# A nanobody against a bacterial CBS domain protein

Let's begin with a glutamate. It sits on a helix of our target, a bacterial CBS domain-containing protein, with its negative charge right beside a hydrophobic patch of valine and isoleucine. A binder at this site meets both kinds of chemistry at once.

Here is the target: MKTIKQLLKTKSSQIFSVPASTSVLDALHVMMEKNISALLIMESGQLLGIFTERDYARKIILQGKSSADTFLAEVMTGQPITISPDDHIEVCMEIMTNKHIRHLPVVNETGVIGMVSIGDVVKFIIEDQKLTISQLESYISS

And here is the starting nanobody: EVQLVESGGGLVQAGGSLRLSCVASGITIIDHPLAWYRQPPGNERDWVATILDDKTFYADSVKGRFTVSRDNAKNTLYLQMNSLEPEDTATYYCWDYNAGIWGQGTLVTVSS

The predicted pose of the binder on its target:
Amino acid sequence: MKTIKQLLKTKSSQIFSVPASTSVLDALHVMMEKNISALLIMESGQLLGIFTERDYARKIILQGKSSADTFLAEVMTGQPITISPDDHIEVCMEIMTNKHIRHLPVVNETGVIGMVSIGDVVKFIIEDQKLTISQLESYISS
Amino acid sequence: EVQLVESGGGLVQAGGSLRLSCVASGITIIDHPLAWYRQPPGNERDWVATILDDKTFYADSVKGRFTVSRDNAKNTLYLQMNSLEPEDTATYYCWDYNAGIWGQGTLVTVSS
Repeated sequence: MKTIKQLLKTKSSQIFSVPASTSVLDALHVMMEKNISALLIMESGQLLGIFTERDYARKIILQGKSSADTFLAEVMTGQPITISPDDHIEVCMEIMTNKHIRHLPVVNETGVIGMVSIGDVVKFIIEDQKLTISQLESYISS
Repeated sequence: EVQLVESGGGLVQAGGSLRLSCVASGITIIDHPLAWYRQPPGNERDWVATILDDKTFYADSVKGRFTVSRDNAKNTLYLQMNSLEPEDTATYYCWDYNAGIWGQGTLVTVSS
């Protein structure tokens, strides 16, 4: 049975975050430079929110706001839904689909230890299924 | 204040049943993903079950024996535990994925 902890081992452990006082424009530059579609908002080790490319489209562009004059504190998703490293992948996937969200911070007793995207989940499931198919094919061919 | 309070724990003999309750106050849990976790003595907290709307998910060790459910009118999460085994001995906690809070826990002891 596959857990979020196991998924996190297959990806970079780097966590990218900015303070809530960061402008949307500066946040977008960070997201572009790091090639990420979601950015954590943190201050003093505390998770305050999450900002995604989807938030940009809905809360800035479609609202006619200026990225330079809008700050993350105004548009971020505060108190985001989080998951535990001990949760199973299928639970994570169901939360994402049911709540229509594509990114979930992973938290434990020490704080934020990672983030999981729907792409991470799909990739992990596909690679796990490929391993299973290969093992079954080897058995059948032996 | 916002809190989750578990109850229904106690001492039970192997093969017995218990029903745990988790009552939420200060928040409404109707649309929240909710879970039960347990912490066996001297061990890390383990996932037991999750309920998300009408869907339920269980750890392999409890499938077929435990049932998670909710009563939205009472703002309460339940865990029905049947065919209890000594390995089920633990402190049981409820967790709200949305509110990011744990309950205080309720101790279940299963004697052989």

Every structure and outcome we'll see is computed, so any verdict on binding describes a predicted interface that no experiment has checked. Residues are numbered sequentially along each chain, not by an antibody scheme.

Our glutamate is the target's Glu94, and the patch is Val91 and Ile95. The nanobody's CDR2 lies across this helix, CDR1 reaches the target's Lys99, and CDR3 meets the loop from Ile81 to Asp87. Each trial is compared with the baseline, the best design so far, which at first is the starting sequence.

## D31E/N98Y

We first pair D31E in CDR1 with N98Y in CDR3, and the modelled interface deteriorates sharply. In the baseline, the binder's Asp31 makes a backbone hydrogen bond to the target's Lys99, and the binder's Asn98 rests against the target's Ile81. The variant has no reliable placement. Both side chains grow, and we cannot separate their effects.

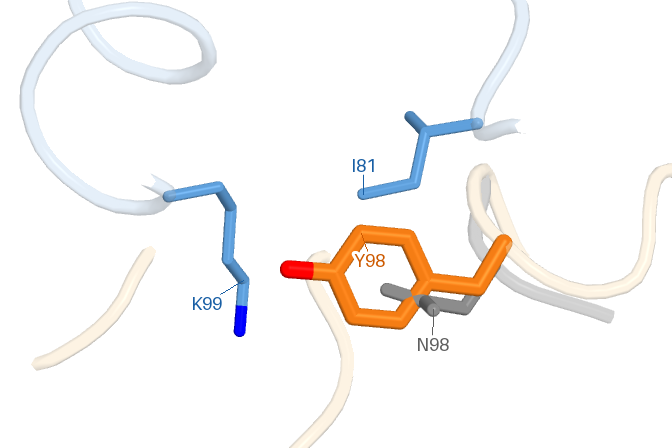
N98Y is laid onto the earlier pose near Ile81 and Lys99, with the old side chain gray, the new one orange and target residues blue. In every panel, a dashed line is a polar contact in that particular model; only those that persist from model to model count as bonds in the text.

## L52F

L52F, in CDR2, is computed to be strongly unfavorable. The leucine nestles against the target's Glu94, Ile95 and Asn98, whereas with phenylalanine no convincing complex emerges. A rigid ring is probably too bulky for this spot on the helix.

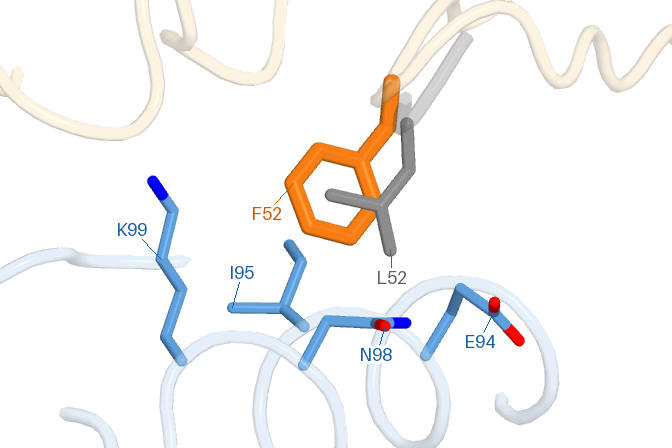
L52F is shown with the target's Glu94, Ile95, Asn98 and Lys99.

## L52E/F57M

With L52E/F57M, both in CDR2, the modelled interface deteriorates badly. Leu52 and Phe57 together cover the target's helix from Glu90 to Asn98, and without them the pose becomes uncertain. A new negative charge beside the target's Glu94 is a plausible cause, although the methionine may contribute.

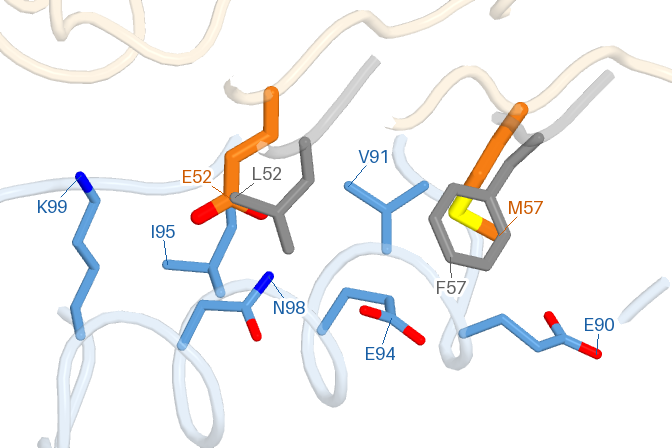
L52E/F57M appears along the target's helix from Glu90 to Lys99.

## D31N/F57V

Combining D31N and F57V leaves the modelled interface essentially unchanged. Asn31 keeps the backbone hydrogen bond to the target's Lys99. Val57 still touches the target's Glu90 and Glu94 but, unlike phenylalanine, misses Val91. Apparently neither the charge nor the ring is essential, and the baseline stays.

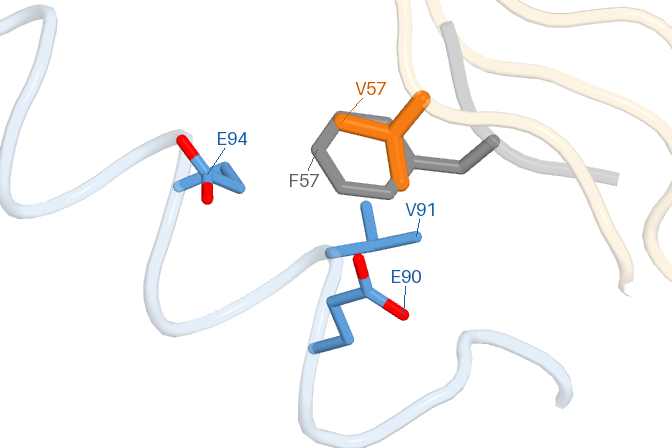
F57V is drawn beside the target's Glu90, Val91 and Glu94.

## D53R

Next comes D53R in CDR2, computed to be highly unfavorable. The aspartate hydrogen-bonds to the target's Asn98; with arginine, the nanobody finds no dependable position. Placing a long, positive side chain near the target's Lys99 may cause both repulsion and crowding.

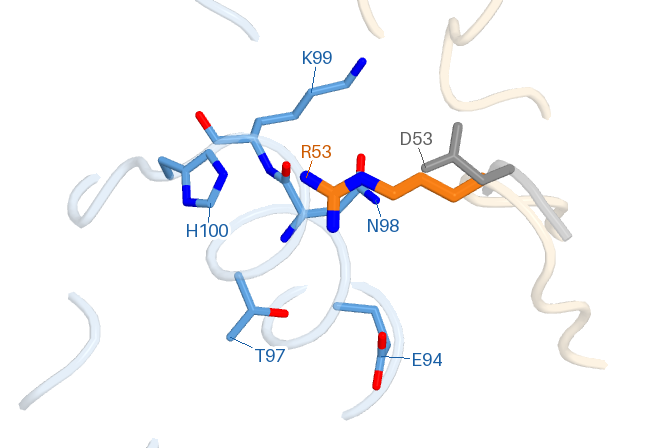
D53R is overlaid on the earlier pose near the target's Asn98, Lys99 and His100.

## Y97M

Under Y97M, in CDR3, the modelled interface deteriorates severely. Tyr97 lies against the target's Ile83, Asp87 and Ile95 and hydrogen-bonds to Asp87. The methionine variant cannot be placed with confidence. This junction of loop and helix may need a flat ring with a polar group, and methionine offers neither.

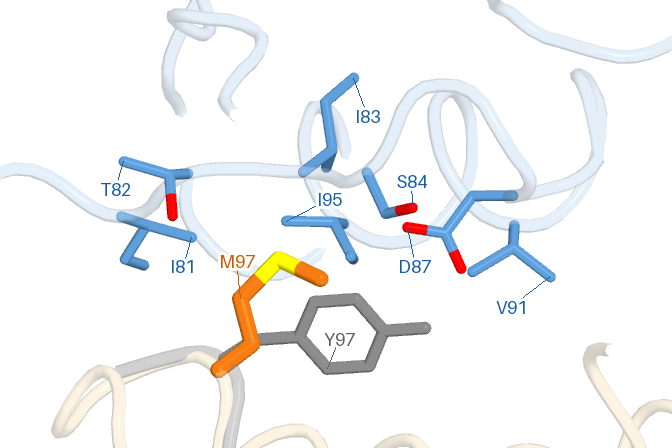
Y97M is overlaid on the earlier pose among the target's Ile83, Asp87 and Ile95.

## D31G

D31G is computed to be about neutral, and it is not kept. Glycine makes the same hydrogen bond to the target's Lys99 as aspartate does. Because that bond uses the binder's backbone, the side chain seems dispensable.

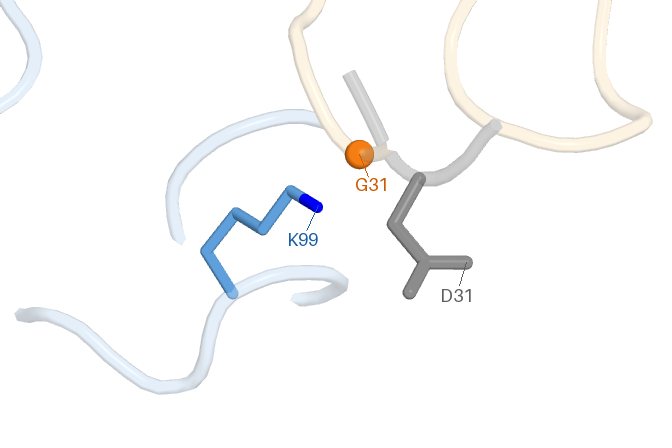
D31G is shown with the target's Lys99.

## A59W

For A59W, in CDR2, the computed effect is very unfavorable. Ala59 has no lasting contact with the target, yet tryptophan leaves the whole pose in doubt. The contacts don't explain this, though so large a ring could disturb its neighbors in the nanobody.

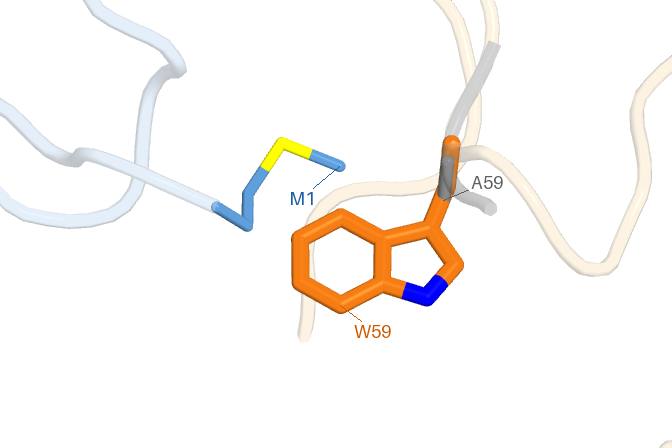
A59W is drawn with the target's Met1.

## L52M

When we make L52M, the modelled interface deteriorates. Methionine keeps leucine's contacts with the target's Glu94, Ile95 and Asn98, and even reaches Lys99. So touching more residues is no guarantee of a better fit. A compact, branched side chain probably suits this spot better than a long, flexible one.

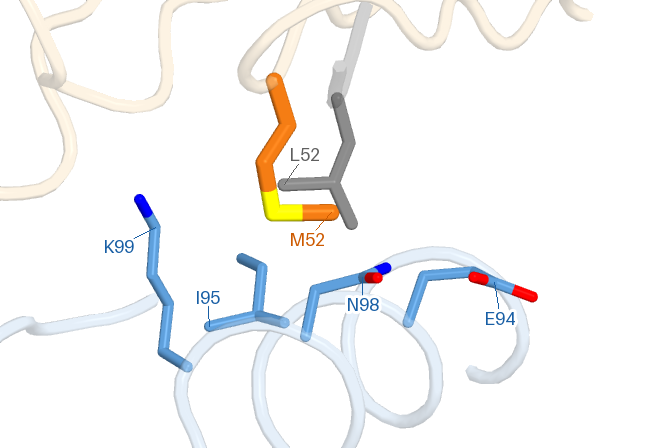
L52M appears against the target's Glu94, Ile95, Asn98 and Lys99.

## K55Q

K55Q, in CDR2, is computed to be heavily unfavorable. Lys55 forms a salt bridge with the target's Glu94, our opening glutamate. Neutral glutamine cannot form one, and the variant has no trustworthy pose. That suggests the charge pair helps hold CDR2 on the helix.

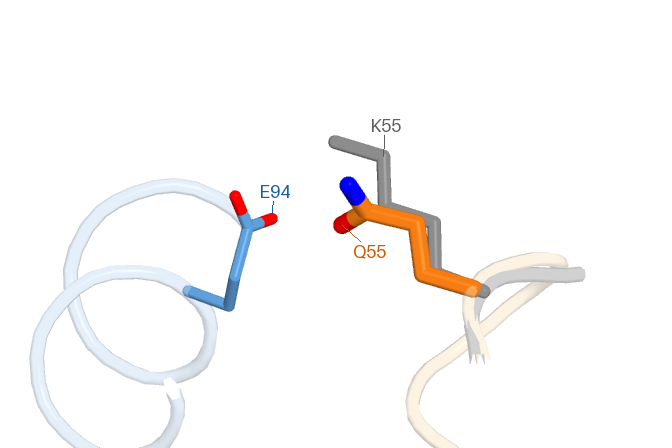
K55Q is overlaid on the earlier pose beside the target's Glu94.

## L52I/Y97H

With L52I/Y97H, the modelled interface improves. Ile52 meets the same target residues as leucine: Glu94, Ile95 and Asn98. His97 gives up tyrosine's contact and hydrogen bond with the target's Asp87 but still lies against Ile83 and Ile95. It also gains hydrogen bonds to the backbone of the target's Thr82, including one from its own backbone.

The smaller polar ring may let CDR3 settle against that loop, but neither change is tested alone, so the credit stays shared. Both enter the baseline.

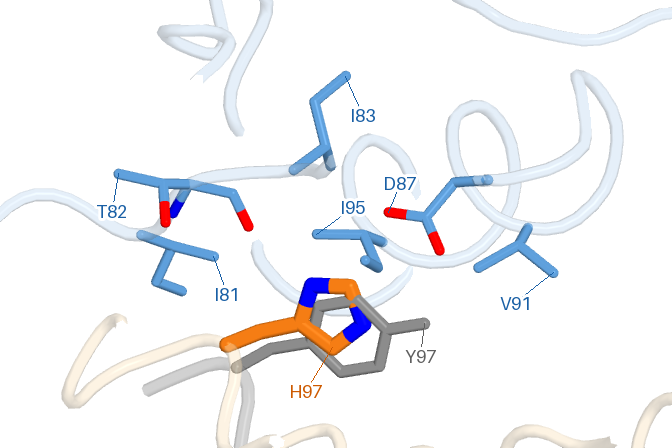
Y97H is shown among the target's Thr82, Ile83, Asp87 and Ile95.

## F57R/G100H

F57R in CDR2, together with G100H in CDR3, is computed to be deeply unfavorable. Phe57 covers the target's Glu90, Val91 and Glu94, while Gly100 has no regular partner. The variant yields no credible arrangement. Arginine might seem a match for two glutamates, but it may sit poorly over the valine, or the histidine may be responsible.

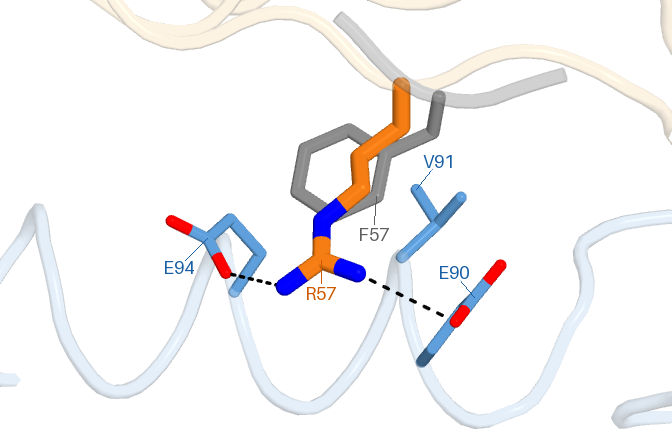
F57R is drawn with the target's Glu90, Val91 and Glu94.

## F57L

After F57L, the modelled interface holds roughly steady. Leucine keeps the target's Val91 and Glu94 and lets go of Glu90. Elsewhere, the binder's Pro33 gains the target's Ile81, and the binder's Asp53 trades its hydrogen bond to the target's Asn98 for a salt bridge with Lys99. These shifts seem to balance, and the baseline keeps Phe57.

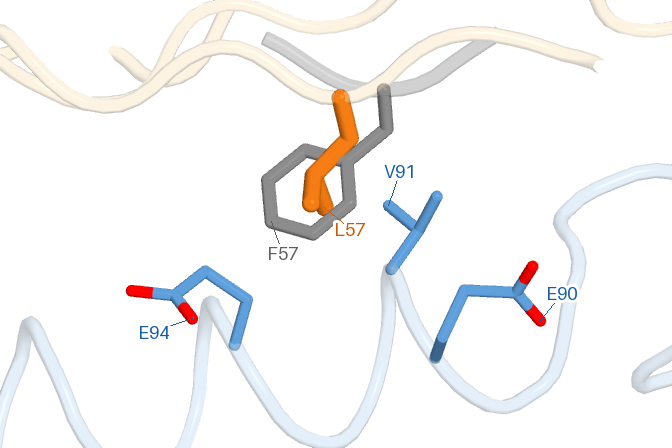
F57L appears beside the target's Glu90, Val91 and Glu94.

## G100P

G100P is computed to be favorable. Where glycine makes no persistent contact, proline rests on Val107 in a strand of the target. The binder's Tyr37 now also leans on the target's Asp87, its Trp102 meets Glu109, and its Asp53 forms a salt bridge with Lys99. Proline adds hydrophobic surface and may stiffen CDR3 in a useful shape. It joins the baseline.

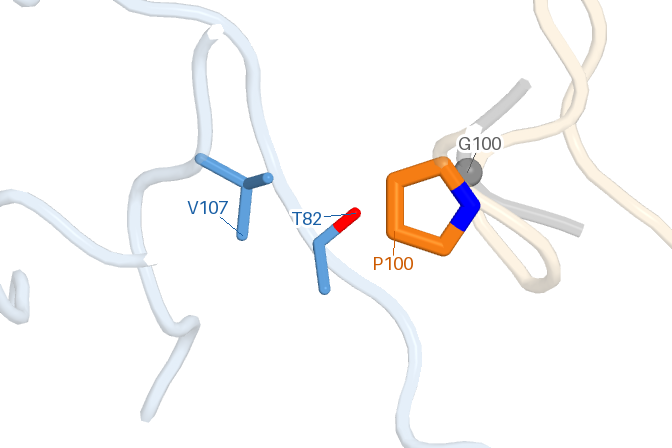
G100P is shown with the target's Thr82 and Val107.

## P33W

Making P33W in CDR1 causes the modelled interface to deteriorate steeply. The proline tucks against the target's Ile95 and Lys99, but with tryptophan the placement is unresolved. There is probably too little room here, and losing proline's rigidity may matter too.

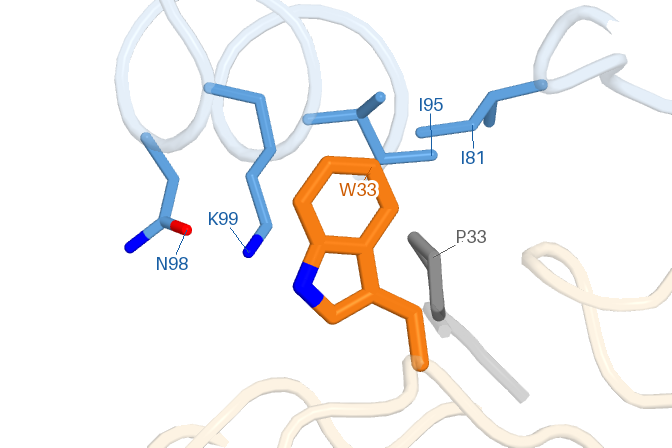
P33W is drawn near the target's Ile81, Ile95, Asn98 and Lys99.

## K55N

The computed effect of K55N is strongly unfavorable. Asparagine hydrogen-bonds to the target's Asn98, but lysine's packing and salt bridge with Glu94 are gone. The binder's Tyr37 also loses packing against the target's Ser84 and Asp87, and its Phe57 loses Val91, although Pro33 gains Ile81. As with glutamine, a neutral amide seems a poor substitute for the long, positive lysine.

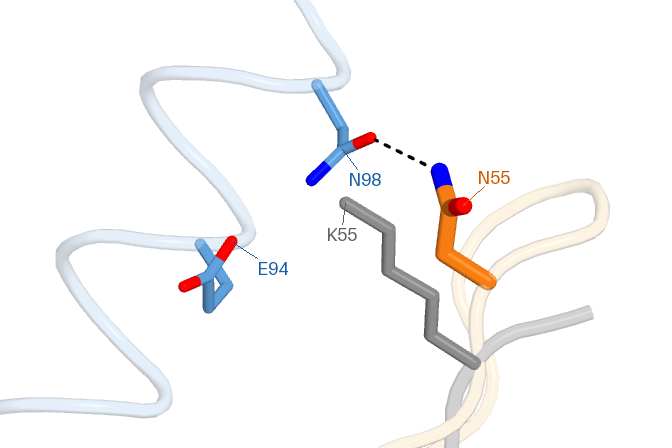
K55N is shown with the target's Glu94 and Asn98.

## F57L with Pro100 present

We return to F57L, now on the baseline carrying Pro100, and the modelled interface improves. Leucine again keeps the target's Val91 and Glu94 while releasing Glu90. The binder's Pro33 gains the target's Ile81, and its Asp53 loses the hydrogen bond to the target's Asn98.

These shifts resemble those of the earlier, neutral trial, so the contacts don't explain the difference. The benefit may depend on the proline. Leu57 enters the baseline.

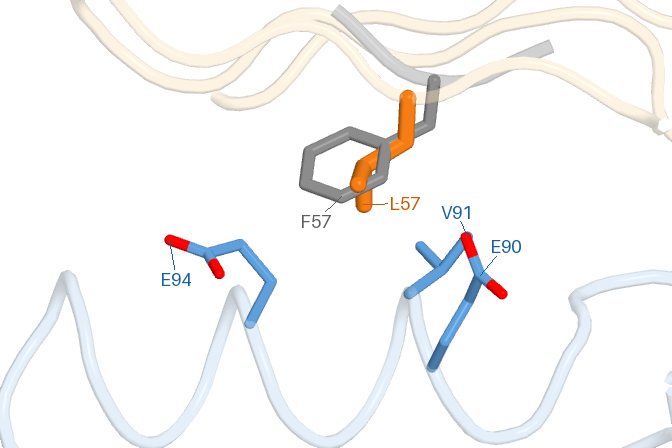
F57L appears against the target's Glu90, Val91 and Glu94.

## N98F

With N98F in CDR3, the modelled interface deteriorates greatly. The binder's Asn98 hydrogen-bonds to the backbone of the target's Gln79 and touches Ile81. Phenylalanine keeps only the Ile81 contact. The binder's Pro33 also loses Ile81, and its Tyr37 loses packing against the target's Ser84 and Asp87. A small polar group seems to fit this loop better than a ring, which is consistent with the earlier trial containing N98Y.

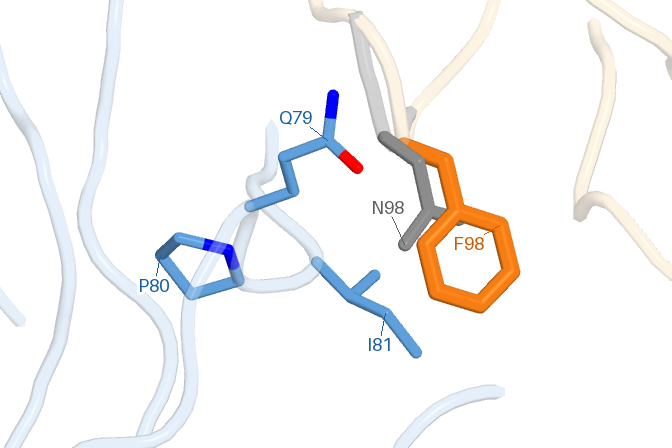
N98F is drawn with the target's Gln79, Pro80 and Ile81.

## L52I/F57L/Y97H/G100P and what the target wants

The best design overall carries L52I/F57L/Y97H/G100P. Its modelled interface is confidently placed and improves greatly on the start.

Here is its sequence: EVQLVESGGGLVQAGGSLRLSCVASGITIIDHPLAWYRQPPGNERDWVATIIDDKTLYADSVKGRFTVSRDNAKNTLYLQMNSLEPEDTATYYCWDHNAPIWGQGTLVTVSS

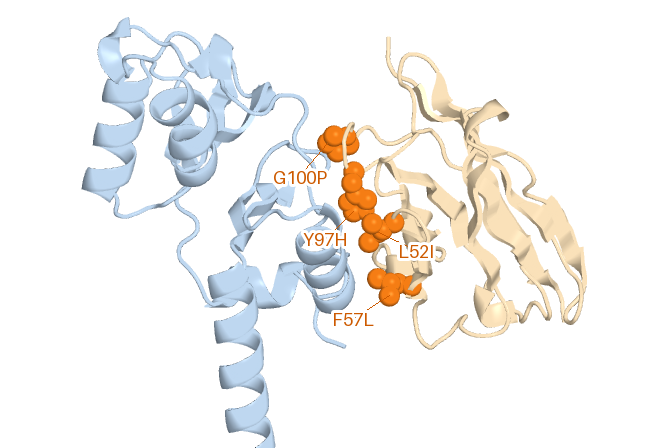
The final complex shows the target in pale blue, the binder in pale orange and the side chains that differ from the start as orange spheres.

So what does this target want? Over its helix, at Val91, Glu94 and Ile95, the predictions favor compact hydrophobic side chains: the binder's Pro33, Ile52 and Leu57. They favor lysine at position 55 beside the target's Glu94, although the final model shows packing there rather than a salt bridge, and aspartate at 53 opposite the target's Lys99. Position 31 works through its backbone and tolerates small replacements.

In CDR3, the predictions favor a polar ring at 97 and asparagine at 98, which bond to the backbone of the target's Thr82 and Gln79, with proline at 100 on the target's Val107. The framework contributes too, though no trial varies it. Tyr37 bonds to the target's Asp87, Trp47 covers His88 and Val91, Glu44 pairs with Lys5, and Arg45 pairs with Asp86 and Glu109.

Finally, the predictions argue against large rings at binder positions 33, 52, 59 and 98, methionine at 52 or 97, arginine at 53, and neutral amides at 55.